Client: The target is a 2Fe-2S ferredoxin-type domain-containing protein from Pseudobdellovibrionaceae, with this sequence: MNFSFEGYPDLKFKEGETILEFAIRNQIPLNHSCGGNATCGTCRVLVTSNLEHLPERNEVEKEISEDRSFSEFERLACQLNCGPNLTVKLPD

The starting nanobody is: QVQLQESGGGLVQAGGSLRLSCAASGSVSYVNNWGWYRQAPGKQREFVAISNDRSAYLAGSVKGRFTISRDNAKNTVYLQMNSLEPEDTAVYYCNVSVDLPQYWGQGTQVTVSA

Consultant: All structures and binding effects here are model predictions, so experiments might show something different.

Client: Numbering each chain sequentially, should N33G in the binder be considered a gain-of-binding variant?

Consultant: No, it is predicted to lose binding. N33 in CDR1 hydrogen-bonds to the backbone of target S49. Glycine has no side chain to do that and loosens the loop, which may be why the complex cannot be placed reliably.

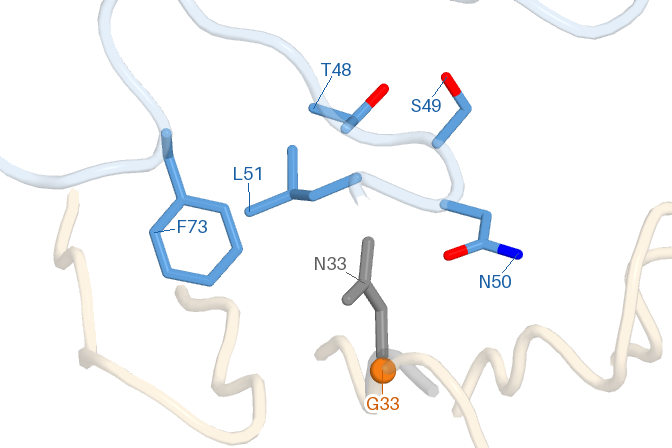
N33G is overlaid on the earlier pose near target S49 and N50, with the old side chain gray, the new one orange and target residues blue. Dashes in these pictures mark polar contacts in a single prediction; the description keeps to bonds found in a majority of the models.

Client: Does S55G+D99S reduce the binder's hold on the target?

Consultant: Yes, the predicted hold is greatly reduced, with no dependable structure. S55 in CDR2 hydrogen-bonds to target E72, and D99 in CDR3 to target N50 and H53. Trimming both probably weakens two anchors at once.

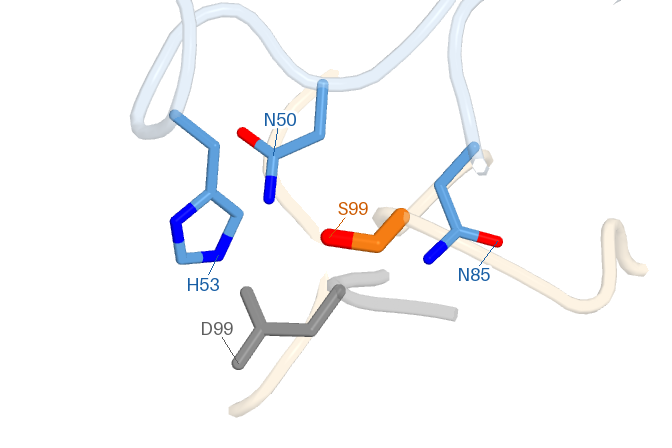
D99S is overlaid on the earlier pose near target N50 and H53.

Client: Does S97G impair binding?

Consultant: No, predicted binding is left about intact. S97 in CDR3 only grazes target T48, S49 and N50, and glycine still brushes N50, so the serine seems to contribute little. The starting sequence remains the working design.

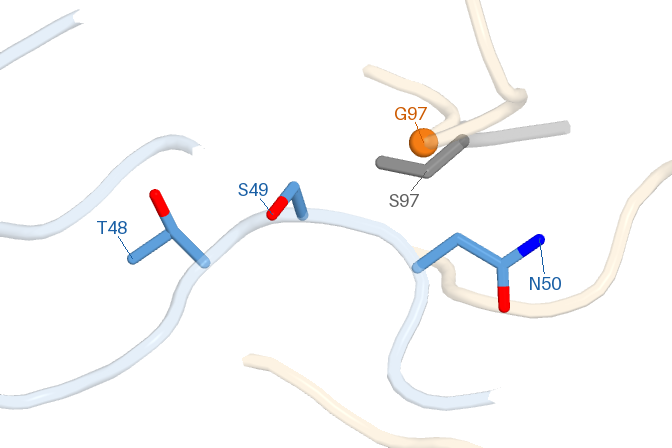
S97G is shown beside target T48, S49 and N50.

Client: Is D99G a gain-of-binding variant?

Consultant: No, it loses binding in the prediction, and its placement is uncertain. Glycine cannot make the aspartate's side-chain hydrogen bonds to target N50 and H53. As a lone replacement, it suggests that D99 matters in its own right.

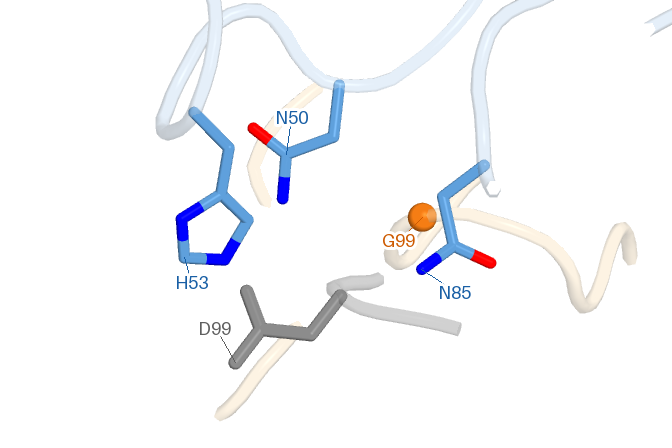
D99G is shown with target N50, H53 and N85.

Client: Does I50W+R54H weaken the hold?

Consultant: Yes, the modelled hold is far weaker, and no trustworthy arrangement emerges. In CDR2, I50 rests against target T48 and F73, while R54 forms a salt bridge with target E72. Tryptophan may be too bulky, and the shorter, mostly neutral histidine is a poor partner for glutamate. Either could be responsible.

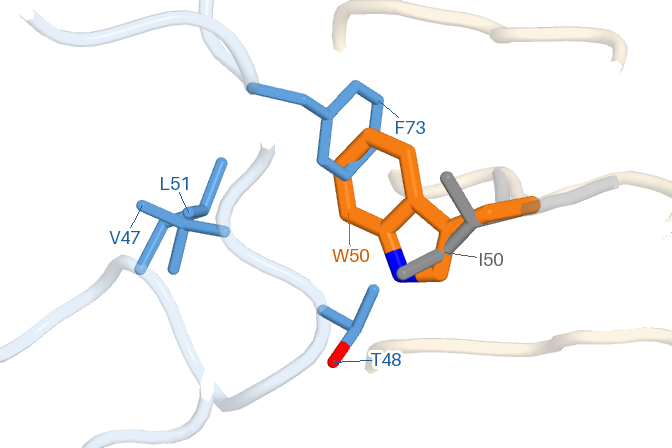
I50W is overlaid on the earlier pose near target T48 and F73.

Client: Does N32D+N33L impair binding?

Consultant: No, it improves predicted binding and becomes the working design. In CDR1, D32 still lies against target N50, though without the asparagine's hydrogen bond. L33 trades the bond to target S49 for packing against S49 and F73, an aromatic surface that plausibly suits leucine. Binder D99 now bonds to target N50 through its backbone, and binder L100 reaches target H53. The two replacements share the credit.

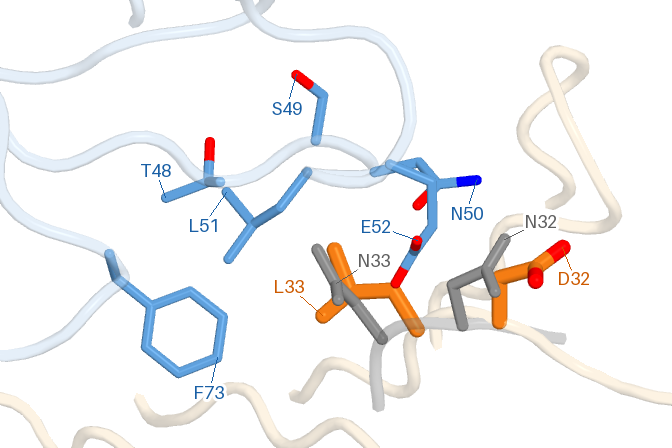
N33L and N32D are shown with target S49, N50 and F73.

Client: Does L33T+I50S count as a gain of binding?

Consultant: No, a large loss is predicted, with no reliable binding geometry. Binder L33 and I50 both lean on target F73. Smaller, polar side chains would probably leave that ring poorly covered.

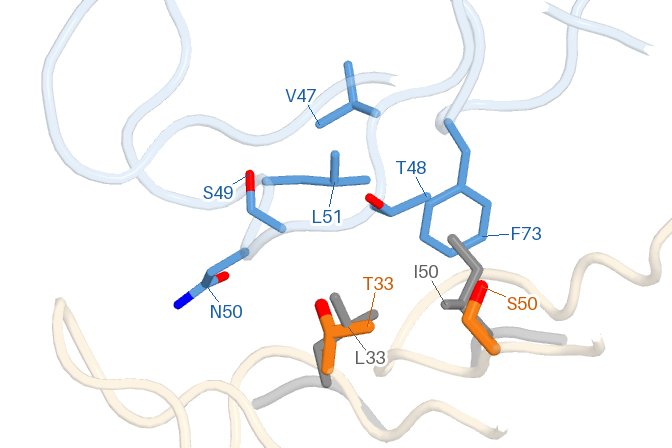
L33T and I50S are overlaid on the earlier pose around target T48, S49 and F73.

Client: Does Q102R loosen the binder's hold?

Consultant: No, the computed hold becomes firmer, so R102 joins the working design. Q102 in CDR3 only skims target T48, S49 and T87. Arginine hydrogen-bonds to the T48 backbone and to T87, probably helped by its longer reach and multiple donor groups.

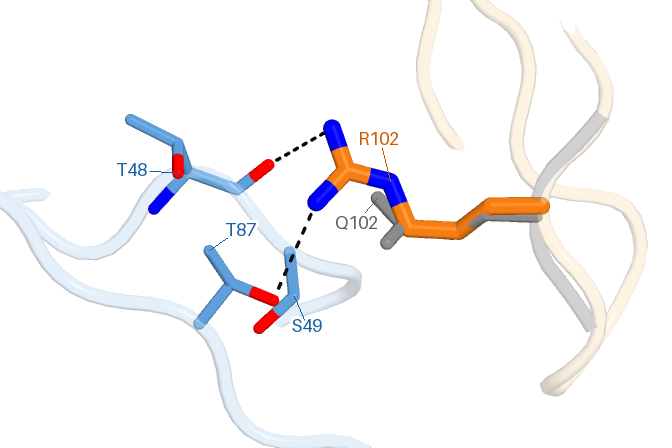
Q102R is shown beside target T48, S49 and T87.

Client: Is binding impaired by L33Q+S97N?

Consultant: Yes, predicted binding is badly impaired, and the docking is unresolved. Glutamine puts a polar amide where leucine meets target S49 and F73, a plausible cost. Binder S97 has little contact to lose, but asparagine there could bring problems of its own.

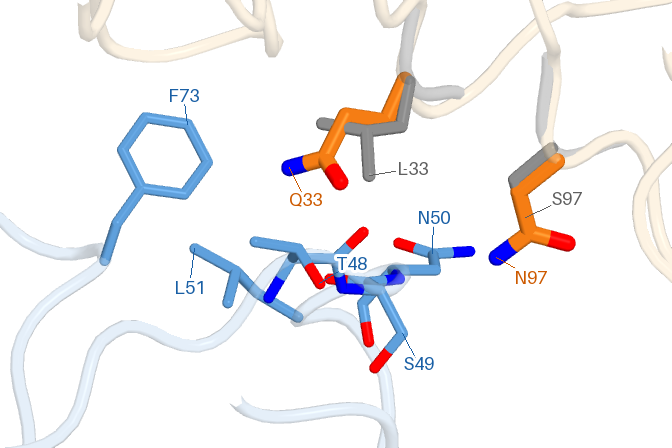
L33Q and S97N are overlaid on the earlier pose near target S49, N50 and F73.

Client: Should L33I+S55V be considered a gain-of-binding variant?

Consultant: No, it is expected to lose much of its binding, and no convincing complex forms. Valine lacks the hydroxyl that links binder S55 to target E72. Isoleucine stays hydrophobic but branches closer to the backbone, so it may fit target S49 and F73 differently.

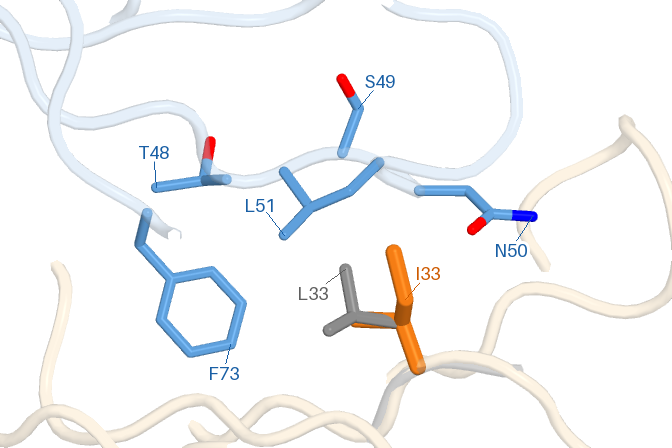
L33I is overlaid on the earlier pose near target S49 and F73.

Client: Does I50L+L100H reduce the hold?

Consultant: Yes, the predicted hold is reduced. Binder L50 keeps the contacts with target T48 and F73. In CDR3, H100 adds a hydrogen bond to target N85 but gives up leucine's packing against target H53. Elsewhere, binder D32 gains a bond to target N50, while binder R102 loses its bond to the target T48 backbone. The new bonds apparently fail to compensate.

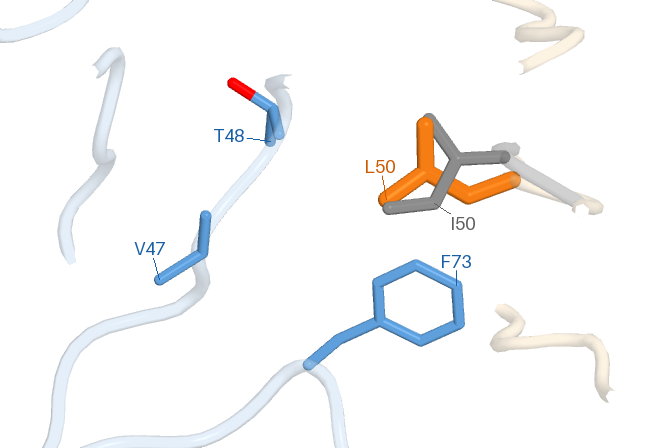
I50L is shown with target V47, T48 and F73.

Client: Does D32L+A59K impair binding?

Consultant: Yes, severely in the model, which cannot settle on a placement. Leucine puts a greasy group where D32 meets the polar target N50. A59 in CDR2 lies at the fringe of target D92, where lysine might offer a favorable charge but also needs more room. Which replacement does the harm is unclear.

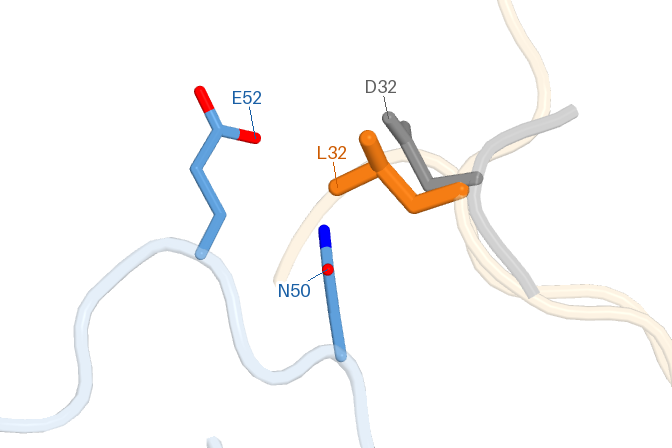
D32L is overlaid on the earlier pose near target N50 and E52.

Client: Is A56Y+S97Y a gain-of-binding variant?

Consultant: Yes, it gains predicted binding, and both replacements enter the working design. Y97 lays a broad side chain against target S49 and N50, where serine hardly reached. Y56 in CDR2 only grazes target F73, as alanine did. The contacts point toward Y97, though it is not tested alone. The gain comes despite binder R102 losing both hydrogen bonds.

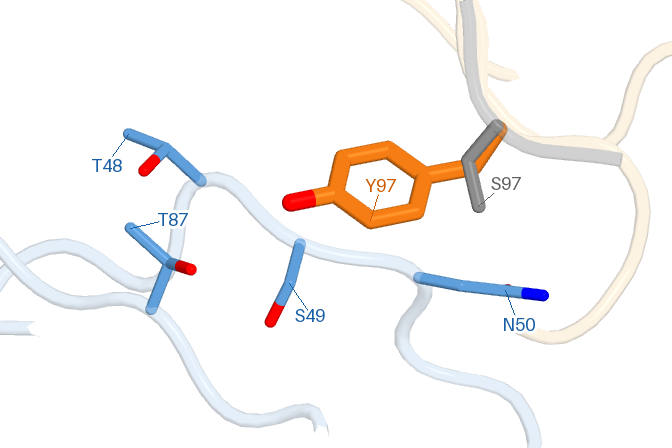
S97Y is shown beside target T48, S49, N50 and T87.

Client: Does I50L+A59N weaken the hold on the target?

Consultant: Yes, the expected hold drops sharply, with no credible structure. Binder I50 contacts target T48 and F73, which leucine also managed earlier, and A59 scarcely meets target D92. The contacts therefore do not explain so large a loss.

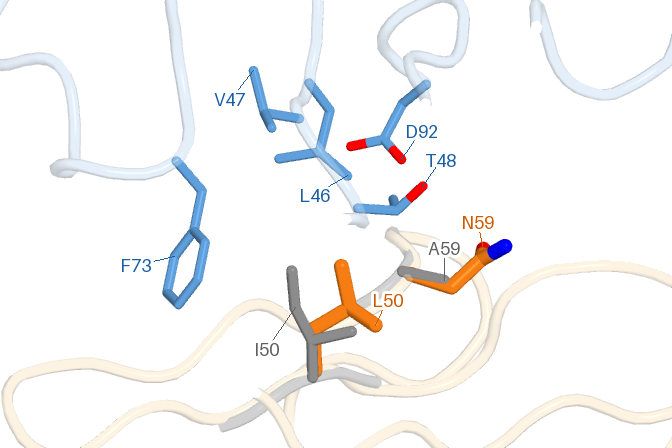
I50L and A59N are overlaid on the earlier pose near target T48, F73 and D92.

Client: Does D32N+Y97T impair binding?

Consultant: Yes, modelled binding is impaired. N32 stays against target N50 and removes a negative charge near target E52, which ought to help. Binder L33 also picks up contact with N50. But T97 gives up the tyrosine's packing against target S49 and N50, probably the greater effect.

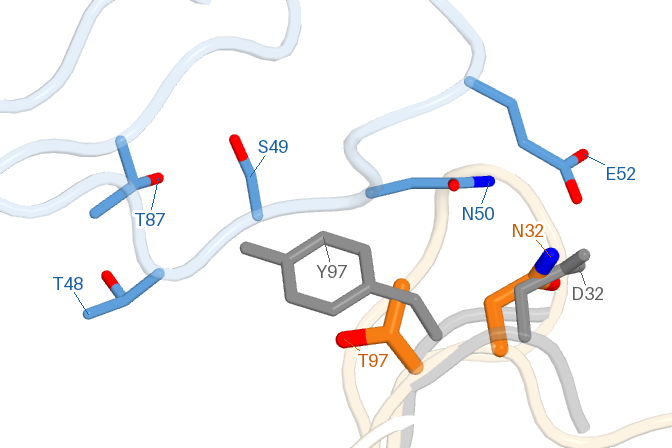
Y97T and D32N are shown with target S49, N50 and E52.

Client: Would L33Y+Y97N be a gain-of-binding variant?

Consultant: No, it suffers a large predicted loss. Y33 leaves target S49 and F73 for N50 and L51, hydrogen-bonding to the L51 backbone. N97 replaces ring packing with a bond from its backbone to target N50. Binder D32 and D99 lose their links to N50, suggesting a disruptive rearrangement around this target loop.

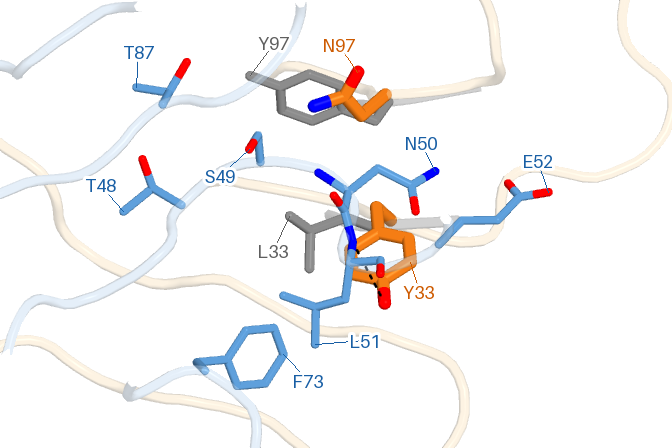
L33Y and Y97N are shown with target S49, N50, L51 and F73.

Client: Does Y57S+L100F reduce the hold?

Consultant: Yes, the computed hold is much reduced, and the binder's position is undetermined. Y57 in CDR2 covers target L46, F73 and E74, a surface serine is too small to span. Phenylalanine may also crowd the place where binder L100 meets target H53 and N85.

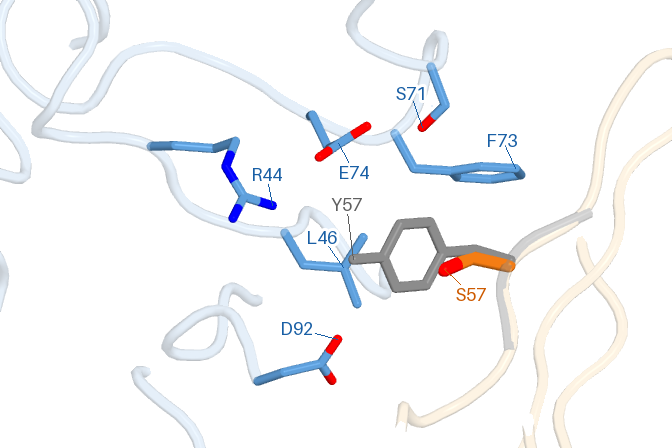
Y57S is overlaid on the earlier pose near target L46, F73 and E74.

Client: Does D99R impair binding?

Consultant: Yes, binding is predicted to be impaired. Arginine keeps the backbone hydrogen bond to target N50 and gains a salt bridge with target E52, but loses the bond to target H53. Together with the glycine result, this suggests that aspartate's fit to H53 is worth more than the new charge pair.

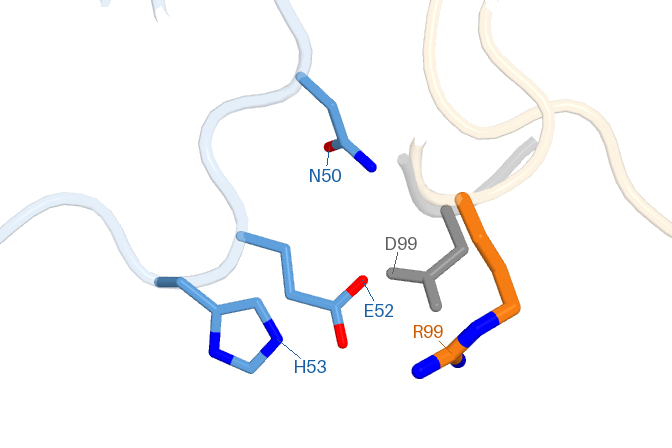
D99R is shown beside target N50, E52 and H53.

Client: Should L33T+R102Y be considered a gain-of-binding variant?

Consultant: No, predicted binding falls steeply, and no well-defined complex remains. Threonine probably cannot reproduce leucine's packing against target S49 and F73. Binder R102 now sits only loosely by target E6, T48 and T87, so it has little contact to lose, although tyrosine could still fit badly.

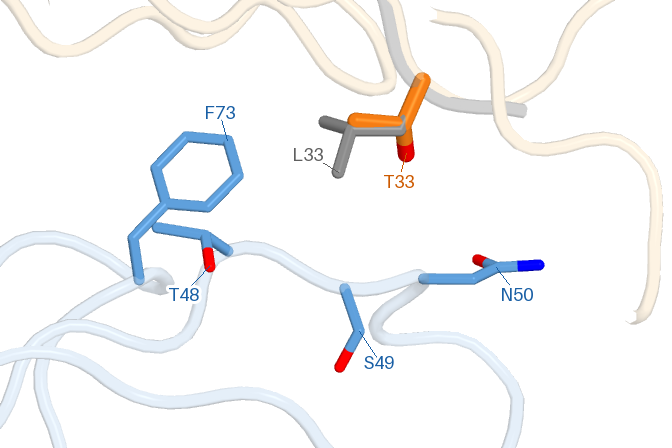
L33T is overlaid on the earlier pose near target S49 and F73.

Client: Which design comes out best overall?

Consultant: The one carrying N32D+N33L+A56Y+S97Y+Q102R. Its predicted binding is far better than the starting nanobody's, with moderate confidence in the interface. Its sequence is: QVQLQESGGGLVQAGGSLRLSCAASGSVSYVDLWGWYRQAPGKQREFVAISNDRSYYLAGSVKGRFTISRDNAKNTVYLQMNSLEPEDTAVYYCNVYVDLPRYWGQGTQVTVSA

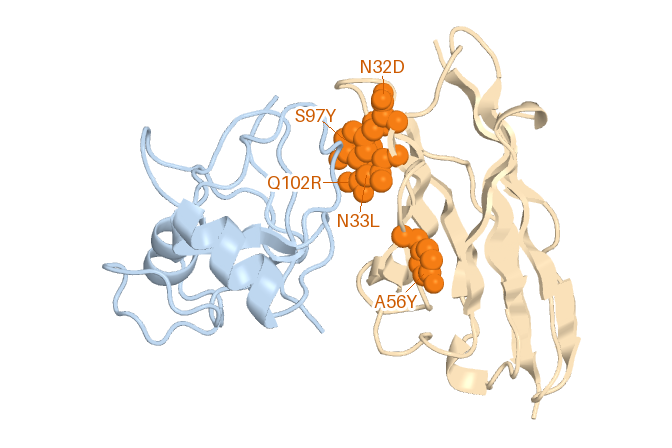
The final complex shows the target in pale blue, the binder in pale orange and the changed side chains as orange spheres.

Client: What does this target want from a binder?

Consultant: The predictions favor hydrophobic cover around target F73, supplied by binder L33, I50 and Y57. Target E72 takes polar partners: hydrogen bonds from binder N52 and S55, and a salt bridge from R54. Along the target loop from S49 to H53, the favored binder side chains are a broad aromatic at 97, aspartate at 99 and leucine at 100. Arginine helps at 102 when introduced, though its bonds do not persist, while the separate value of D32 and Y56 is unknown.

The framework also contributes, although no candidate varies it. Binder Y37 bonds to target E6, F47 lies against target L46, T48 and K89, and the G60 backbone bonds to target D92.

The predictions disfavor shrinking the hydrophobic contacts or making them polar, removing the partners of target E72, and replacing binder D99. Even similar side chains at 33 and 50 appear in losing candidates, though always alongside another replacement. A new hydrogen bond or salt bridge seems a poor trade when it displaces a contact that already fits.